User: A tyrosine sits among acidic side chains on one helix of dihydroneopterin aldolase, a folate-pathway enzyme. I have a 94-residue minibinder aimed at that helix and the loops nearby.

Target sequence: MSTSHSEAIEALLSTGGSASSLFLEGAIRHVDVGVHEHEQGSLQRVMFDIHVVVDDSRPSNDSIDQVLDYEYLVYSLDRVVAMNRPSLLETLVTRLMDEVIAPAEVLAASVSVSKLDVTDDDSRLGCTLTRVK

Starting binder: KVKKKYKKRKKEAYKRFKRRKKAIIENQKTFGKRMKKRGKGDKPYLKDYYDILRKSYKDANDTYKKNLKRADKKYKKDLKKSRRRRRRRRRRRR

Co-folded model of the target and the binder:
Amino acid sequence: MSTSHSEAIEALLSTGGSASSLFLEGAIRHVDVGVHEHEQGSLQRVMFDIHVVVDDSRPSNDSIDQVLDYEYLVYSLDRVVAMNRPSLLETLVTRLMDEVIAPAEVLAASVSVSKLDVTDDDSRLGCTLTRVK
Amino acid sequence: KVKKKYKKRKKEAYKRFKRRKKAIIENQKTFGKRMKKRGKGDKPYLKDYYDILRKSYKDANDTYKKNLKRADKKYKKDLKKSRRRRRRRRRRRR
């Protein structure tokens, strides 16, 4: 699953244009998630990994308005975390994908969400969603 | 016994409601610290974030009200069963 850069490169090769990638890796948030009643309101550590491929075929002028700010990834994440608690991690990852792929400049994205408190060791348990426009 | 179950259901619903409210407040505080630390003040984004939190708080409250209504409904149902059972016992052999 941790091949999001490979998928991004393949997307670039198929377009024949130029692209760059932005990422937010290892972002930990305390999230109210889970199907069981005892989980409601009990914050769990969830790790987020976000990778996006961005169309970098911009004019040659030095204009900051034409560059997608990597901080939109952080804002997207925090908006999703603020939403009504999801029961499923799949809902969480889908909401985040919907947010991060929305800008017109984004060609592809890969989003992973992992629960950190599920096992007795350093294992992570989660899901990944990858989308190409 | 019927009344004890009813009170327990209401108590548990309130505990979940309190936990959800606390979680929302904690997320708001953590977000505020991050924005202050970064010196970012995109006013439309800030408003949108707080509107989303307000909706989450409303959902917690609505869920609590719904759980109280469910507890009331179950209590009435359990009382109805108990009354029929007591009437059958008094009519035993009759």
């Amino acid at each position: 699953m941790s091949t999001s850069h490979s998928e991004a490169i393949e997307a670039l090769l198929s377009t024949g244009g130029s692209a760059s990638s932005l990422f937010l890796e290892g972002a930990i948030r305390h999230v109210d998630v889970g199907v069981h009643e005892h989980e409601q309101g009990s914050l769990q550590r969830v790790m987020f990994d976000i990778h996006v491929v961005v169309d970098d075929s911009r004019p040659s002028n030095d204009s900051i308005d034409q560059v997608l700010d990597y901080e939109y990834l952080v804002y997207s994440l925090d908006r999703v975390v603020a939403m009504n608690r999801p029961s499923l991690l799949e809902t969480l990852v889908t909401r985040l994908m919907d947010e991060v792929i929305a800008p017109a400049e984004v060609l592809a994205a890969s989003v992973s969400v992992s629960k950190l408190d599920v096992t007795d060791d350093d294992s992570r348990l989660g899901c990944t969603l990858t989308r190409v426009k | 016994k019927v009344k004890k179950k009813y009170k327990k259901r209401k108590k548990e619903a309130y505990k979940r409601f309190k936990r959800r409210k606390k979680a929302i407040i904690e997320n708001q505080k953590t977000f505020g610290k991050r924005m202050k630390k970064r010196g970012k003040g995109d006013k439309p984004y800030l408003k949108d974030y707080y509107d989303i939190l307000r909706k989450s708080y409303k959902d917690a409250n609505d869920t609590y009200k719904k759980n109280l209504k469910r507890a009331d409904k179950k209590y009435k149902k359990d009382l109805k069963k108990s009354r029929r059972r007591r009437r059958r016992r008094r009519r035993r052999r009759r």

How does it sit?

Expert: Two binder helices lie across the site, which includes that tyrosine, the target's Tyr75. All structures and outcomes here are computed, so experiments could tell a different story. Each step modifies the current lead, the best design so far. Swapped residues are always the binder's, and the residues they touch are the target's.

User: Step 1 is p.Arg34His+p.Arg38Leu+p.Ser56Trp. Arg34 pairs with Asp78 but lies near the like-charged Arg29, Arg38 pairs with Glu71, and Ser56 hydrogen-bonds to the backbone from Ala82 to Asn84.

Expert: It ranks far worse, with no reliable placement. Tryptophan may be too bulky against that backbone, though any of the three could be responsible.

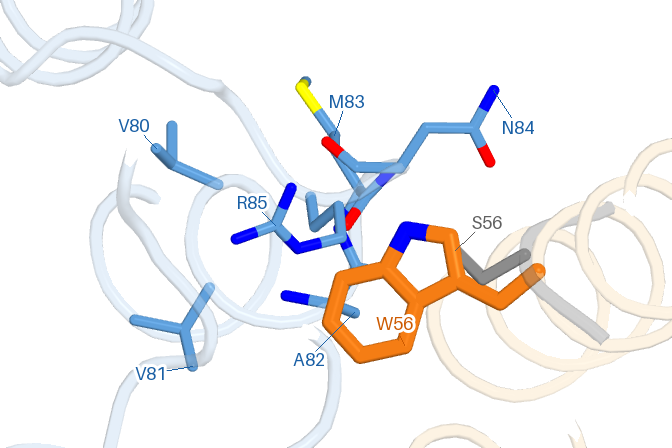
p.Ser56Trp overlaid on the earlier pose near Ala82 to Asn84, with the old side chain gray, the new orange and target residues blue. The close-ups each come from a single predicted structure, whose polar contacts are dashed; the text goes by what most predictions agree on, which may be fewer bonds.

User: What about p.Arg16Glu+p.Ile52Val? Arg16 forms a salt bridge with Glu37, and Ile52 rests on Arg79, Ala82 and Met83.

Expert: It is predicted to bind worse. Val52 keeps all three partners, while Glu16 has no steady contact and neighboring binder residues loosen from Gln40 and Gly41. Putting an acid opposite Glu37 is the likelier cost.

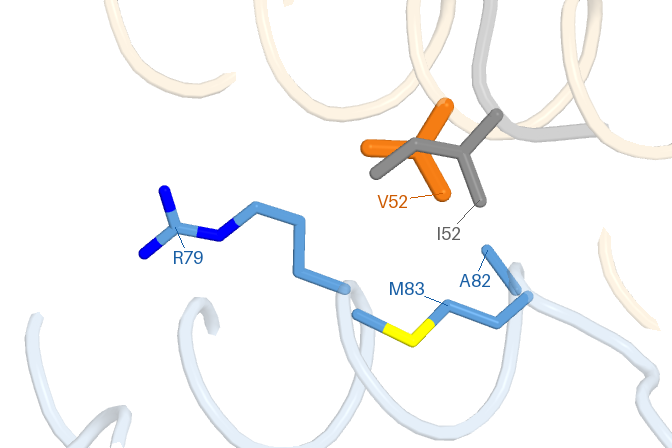
p.Ile52Val beside the target's Arg79, Ala82 and Met83.

User: And p.Ala23Phe+p.Asn27Tyr+p.Met35Phe? Ala23 touches Gly41 and Leu43, Asn27 grazes Leu43 and Val81, and Met35 lies on Tyr75.

Expert: This is a far poorer predicted binder, without a trustworthy pose. Three new rings may overcrowd the first helix's binding face.

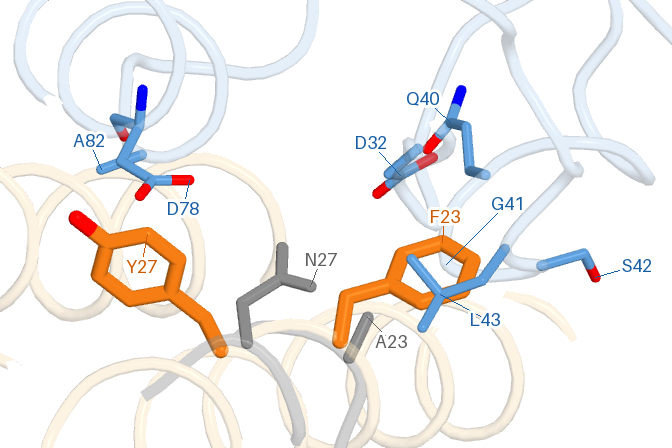
p.Ala23Phe+p.Asn27Tyr overlaid on the earlier pose near Gly41, Leu43 and Ala82.

User: Step 4 is p.Ala23Ile+p.Tyr50Phe+p.Ile52Ala. Ala23 meets Gly41 and Leu43, Tyr50 has no lasting contact, and Ile52 covers Arg79, Ala82 and Met83.

Expert: It ranks far worse and finds no convincing position. Alanine at 52 plausibly leaves that patch underfilled.

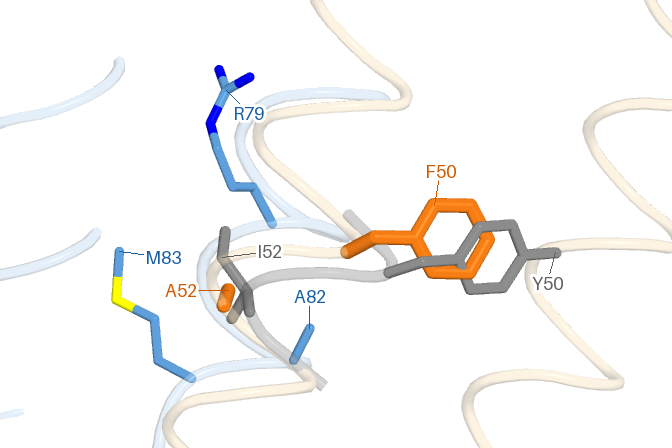
p.Ile52Ala+p.Tyr50Phe with the target's Arg79, Ala82 and Met83.

User: How about p.Arg20Met+p.Arg38Gln? Arg20 lies against Gln40, Gly41 and the like-charged Arg85, and Arg38 pairs with Glu71.

Expert: The variant is predicted to bind far worse, and its pose is uncertain. Losing two positive charges near acidic surfaces may outweigh any relief beside Arg85.

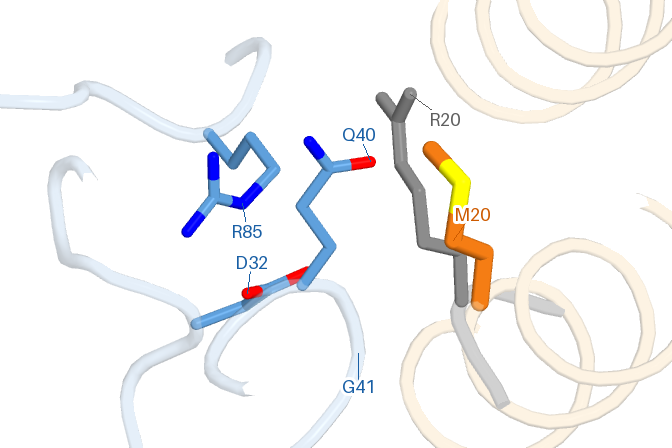
p.Arg20Met overlaid on the earlier pose among Asp32, Gln40, Gly41 and Arg85.

User: Step 6, p.Arg16His+p.Arg38Ile, replaces the arginines paired with Glu37 and Glu71.

Expert: It ranks worse. Ile38 packs against Glu71 and Tyr75, but His16 only brushes Glu37 and Gln40. Both salt bridges are gone, probably because histidine is short and mostly neutral, and isoleucine is uncharged.

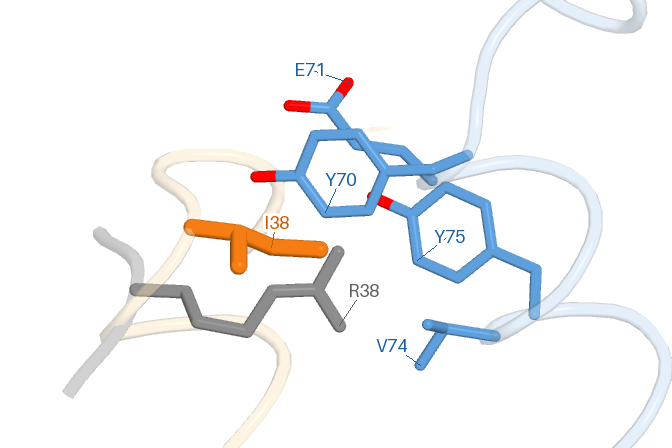
p.Arg38Ile beside the target's Glu71, Val74 and Tyr75.

User: And p.Tyr45Phe+p.Lys55Arg? Tyr45 leans on Tyr75, and Lys55 hardly reaches Asn84.

Expert: It is a much poorer predicted binder, with no dependable pose. The contacts don't explain such a drop from conservative swaps.

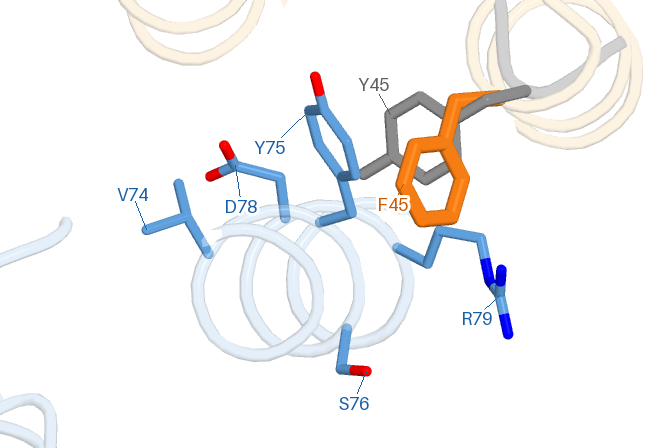
p.Tyr45Phe overlaid on the earlier pose near Tyr75, Asp78 and Arg79.

User: Step 8 is p.Arg38Ser+p.Lys40Thr+p.Leu53Asn. Arg38 and Lys40 both pair with Glu71, and Leu53 touches Ala82.

Expert: It ranks about the same, so the starting design remains the current lead. All three contacts fade, while the binder's Asn27 gains a hydrogen bond to the His30 backbone. The Glu71 salt bridges look dispensable, which shifts suspicion in steps 5 and 6 toward Arg20 and Arg16.

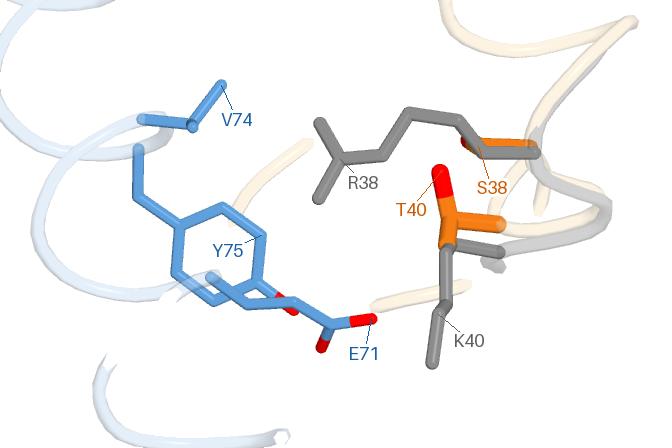
p.Arg38Ser+p.Lys40Thr near the target's Glu71, Val74 and Tyr75.

User: What of p.Arg34His+p.Ser56Asn+p.Asp59Gln? Arg34 sits between Arg29 and Asp78, Ser56 bonds to the Ala82 to Asn84 backbone, and Asp59 rests on Asn84.

Expert: It is predicted to bind better and becomes the current lead. His34 packs on Val74 and Tyr75 and hydrogen-bonds to Asp78, likely avoiding repulsion from Arg29. Asn56 keeps a bond to the Ala82 backbone, and the longer Gln59 reaches the Arg85 backbone. The binder's Arg20 also gains a salt bridge with Asp32. Credit can't be divided, but His34's presence here suggests it wasn't the sole trouble in step 1.

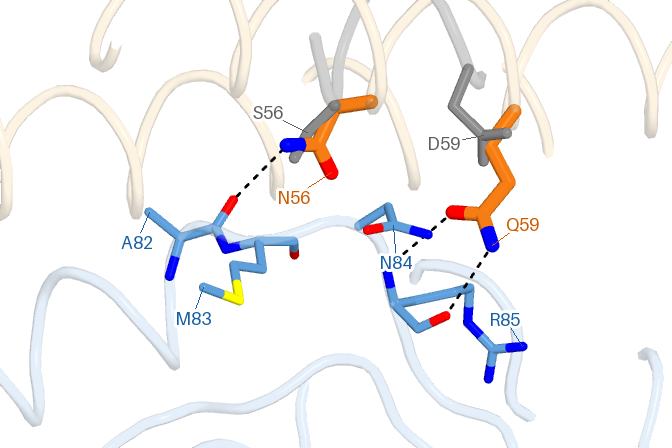
p.Ser56Asn+p.Asp59Gln along the target's Ala82, Met83, Asn84 and Arg85.

User: Step 10 is p.Arg16Asn+p.Arg19Leu. Arg16 pairs with Glu37, and Arg19 hydrogen-bonds to the backbone of His38 and Gln40.

Expert: It ranks far worse, with no settled pose. Asparagine can't form the salt bridge and leucine's side chain can't donate hydrogen bonds, so two anchors probably go together.

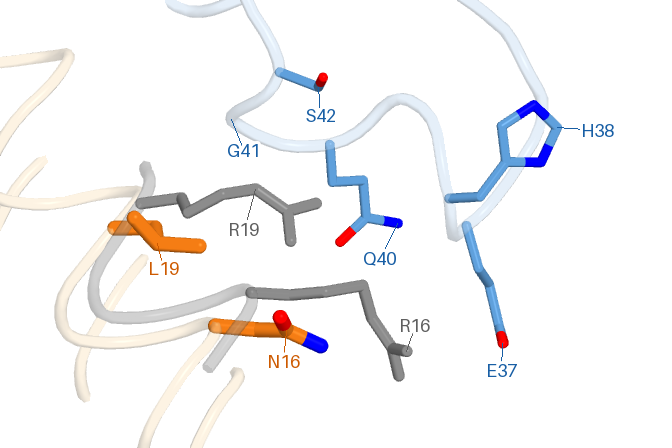
p.Arg16Asn+p.Arg19Leu overlaid on the earlier pose near Glu37, His38 and Gln40.

User: And p.Ala23Ile+p.His34Tyr+p.Tyr45Ile? Ala23 touches Leu43, His34 contacts Val74, Tyr75 and Asp78, and Tyr45 now skims Tyr75.

Expert: This is a far poorer predicted binder that can't be placed reliably. Tyrosine may be too long for histidine's niche, though the other swaps cloud that reading.

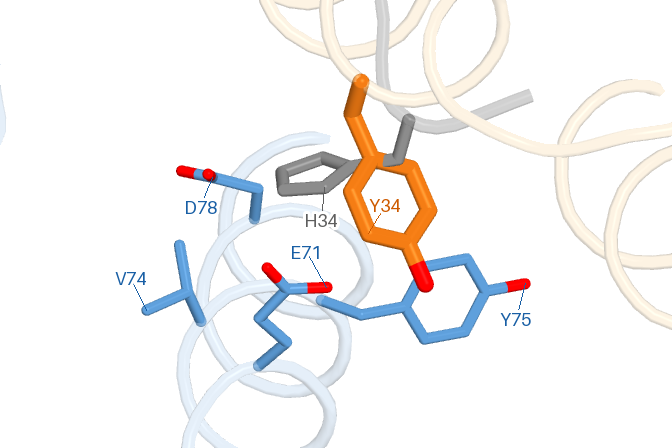
p.His34Tyr overlaid on the earlier pose by Val74, Tyr75 and Asp78.

User: How does p.Arg19Leu+p.Ile52Ala fare? Arg19 holds the His38 and Gln40 backbone, and Ile52 covers Arg79 and Ala82.

Expert: It is predicted to bind far worse, lacking a credible pose. Each helix presumably gives up a hold, one polar and one nonpolar.

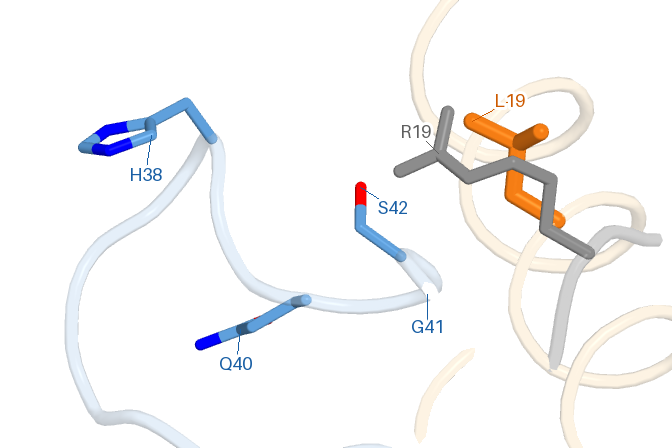
p.Arg19Leu beside the target's His38, Gln40 and Gly41.

User: Step 13 is p.His34Trp+p.Ile52Gln+p.Asn56Ser. His34 bonds to Asp78, Ile52 lies on Arg79 and Ala82, and Asn56 bonds to the Ala82 backbone.

Expert: It ranks far worse, and the placement is doubtful. Serine served at 56 originally, so the bulky Trp34 or polar Gln52 seems more suspect.

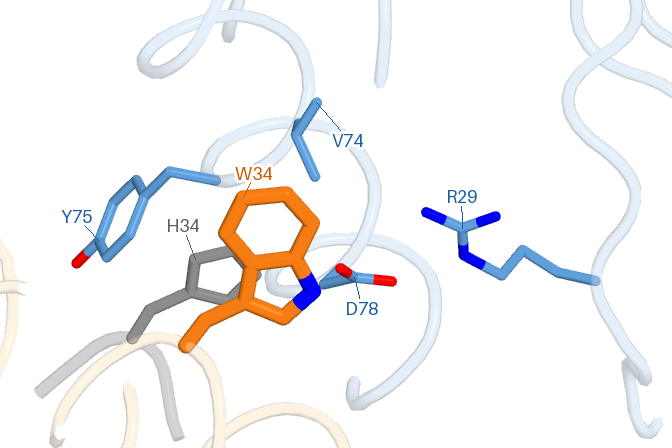
p.His34Trp overlaid on the earlier pose among Arg29, Val74, Tyr75 and Asp78.

User: What about p.Phe31Met+p.Asn56Leu? Phe31 spans Tyr75, Asp78, Arg79 and Ala82, and Asn56 bonds to the Ala82 backbone.

Expert: It is a much poorer predicted binder, with no clear pose. Methionine lacks the broad ring and leucine lacks a polar tip, and either loss could matter.

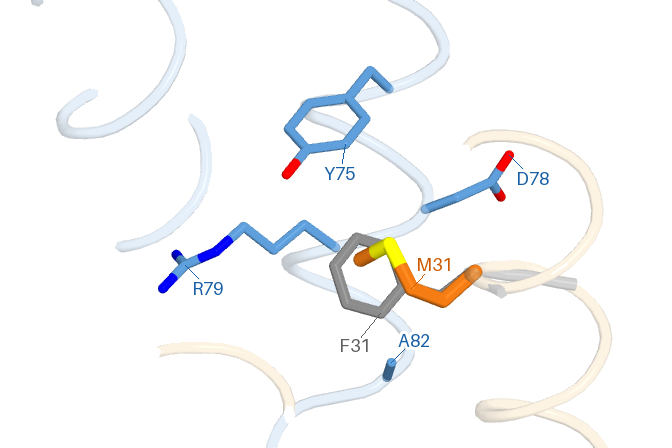
p.Phe31Met overlaid on the earlier pose against Tyr75, Asp78, Arg79 and Ala82.

User: And p.Arg19Phe+p.Asn67Asp? Arg19 bonds to the His38 and Gln40 backbone, while Asn67 lightly touches Glu37 and Gln40.

Expert: It ranks far worse and has no reliable pose. Phenylalanine can't make those bonds, and Asp67 may be repelled by Glu37.

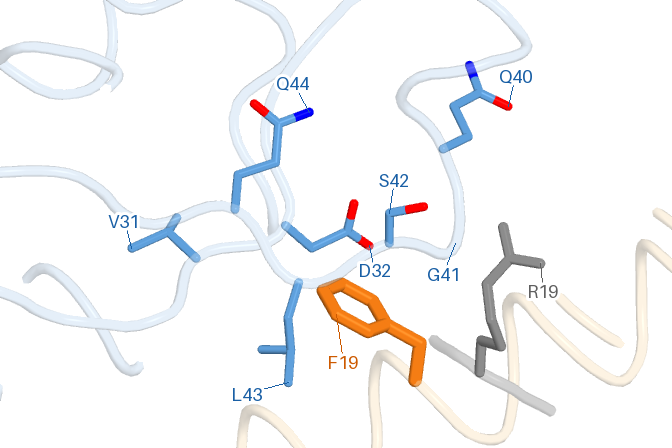
p.Arg19Phe near the target's Asp32, Gln40, Gly41 and Leu43.

User: Step 16 is p.Arg16Asn+p.Phe31Val+p.Ile52Trp. Arg16 pairs with Glu37, and Phe31 and Ile52 both press on Arg79 and Ala82.

Expert: The design is predicted to bind far worse, with its position unresolved. Beyond the lost charge, shrinking one packing residue and enlarging the other probably spoils their shared fit.

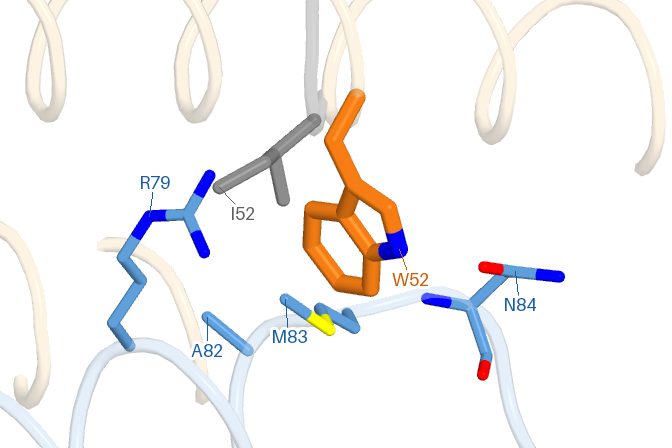
p.Ile52Trp overlaid on the earlier pose near Arg79, Ala82 and Met83.

User: How about p.Ala23Ile+p.Lys55Gly? Ala23 touches Leu43, and Lys55 grazes Asn84.

Expert: It ranks better and becomes the current lead. Ile23 packs on Asp32, Gly41 and Leu43, apparently filling space that alanine leaves, while Gly55 still hardly meets Asn84. The binder's Asn27 gains a bond to the Val81 backbone, though Arg19 loses its bonds to His38 and Gln40. Ile23 isn't tested alone, but its fit suggests that steps 4 and 11 suffer from their other swaps.

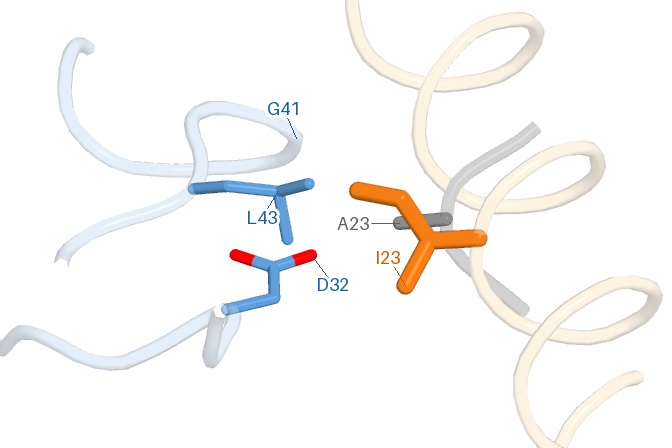
p.Ala23Ile against the target's Asp32, Gly41 and Leu43.

User: Step 18 is p.Arg20Pro+p.Gln59Tyr+p.Thr63Ser. Arg20 pairs with Asp32, Gln59 bonds to the Arg85 backbone, and Thr63 brushes Gln40.

Expert: It is a far poorer predicted binder, with no convincing pose. Proline removes the salt bridge and likely distorts the helix, and tyrosine may not reproduce glutamine's bond.

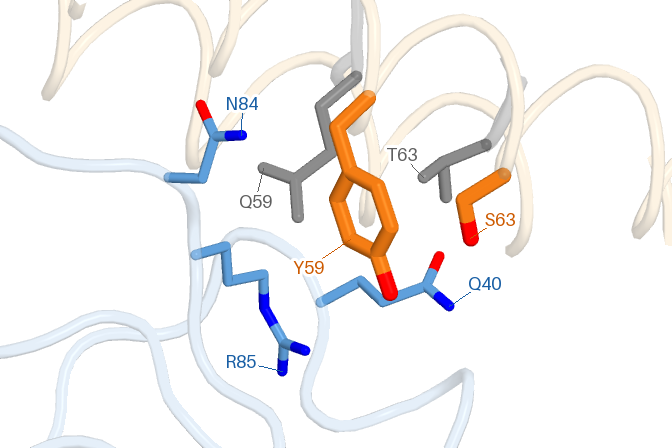
p.Gln59Tyr+p.Thr63Ser overlaid on the earlier pose near Gln40, Asn84 and Arg85.

User: And p.His34Tyr+p.Arg93Ser? His34 contacts Val74, Tyr75 and Asp78, while Arg93 has no steady partner.

Expert: It ranks far worse and can't be placed with confidence. With Arg93 off the interface, Tyr34 is the likelier cause, consistent with steps 11 and 13, which also put larger rings there.

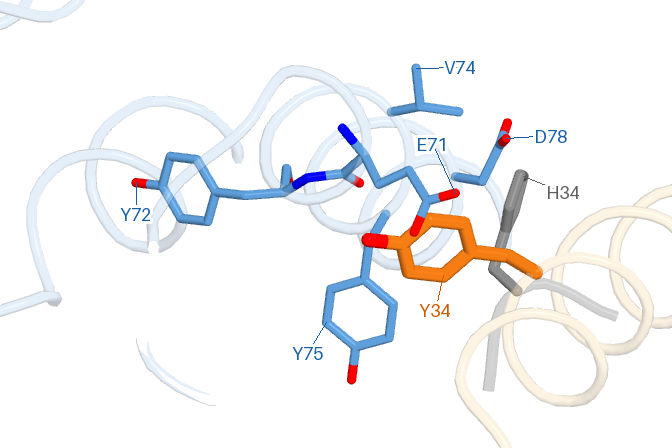
p.His34Tyr beside the target's Val74, Tyr75 and Asp78.

User: Which design comes out best, and what does this target want?

Expert: The step 17 design, carrying p.Ala23Ile+p.Arg34His+p.Lys55Gly+p.Ser56Asn+p.Asp59Gln, is predicted to bind far better than the start, with a confidently modelled interface.

Final binder: KVKKKYKKRKKEAYKRFKRRKKIIIENQKTFGKHMKKRGKGDKPYLKDYYDILRGNYKQANDTYKKNLKRADKKYKKDLKKSRRRRRRRRRRRR

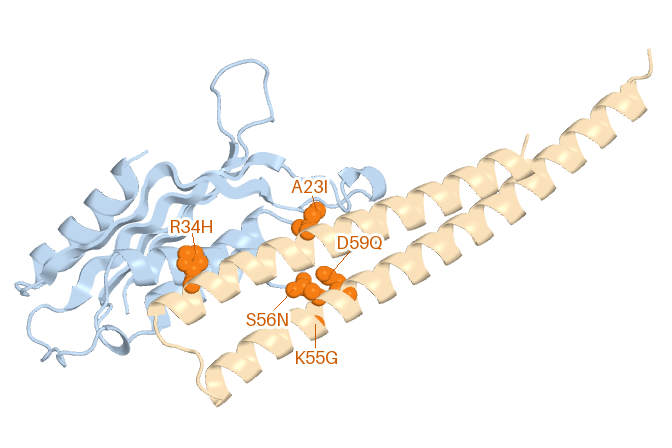
The final complex, target pale blue and binder pale orange, with side chains that differ from the start as orange spheres.

Every step combines swaps, so preferences at single positions are inferences. The predictions favor arginines at binder positions 16, 19 and 20, meeting the target's Glu37, Gly41 backbone and Asp32, with a branched nonpolar residue at 23 against Leu43. Along the target's Tyr75 helix, they favor a compact, hydrogen-bonding histidine at 34, phenylalanine at 31 and a medium aliphatic side chain at 52. Modest polar residues at 27, 56 and 59 suit the target's backbone from Val81 to Arg85, while the binder's charges at 38 and 40 appear less important.

They disfavor acids facing Glu37, loss of those three arginines, proline in the first helix, larger rings at 34, nonpolar bulk at 56, and tiny, polar or oversized side chains at 52.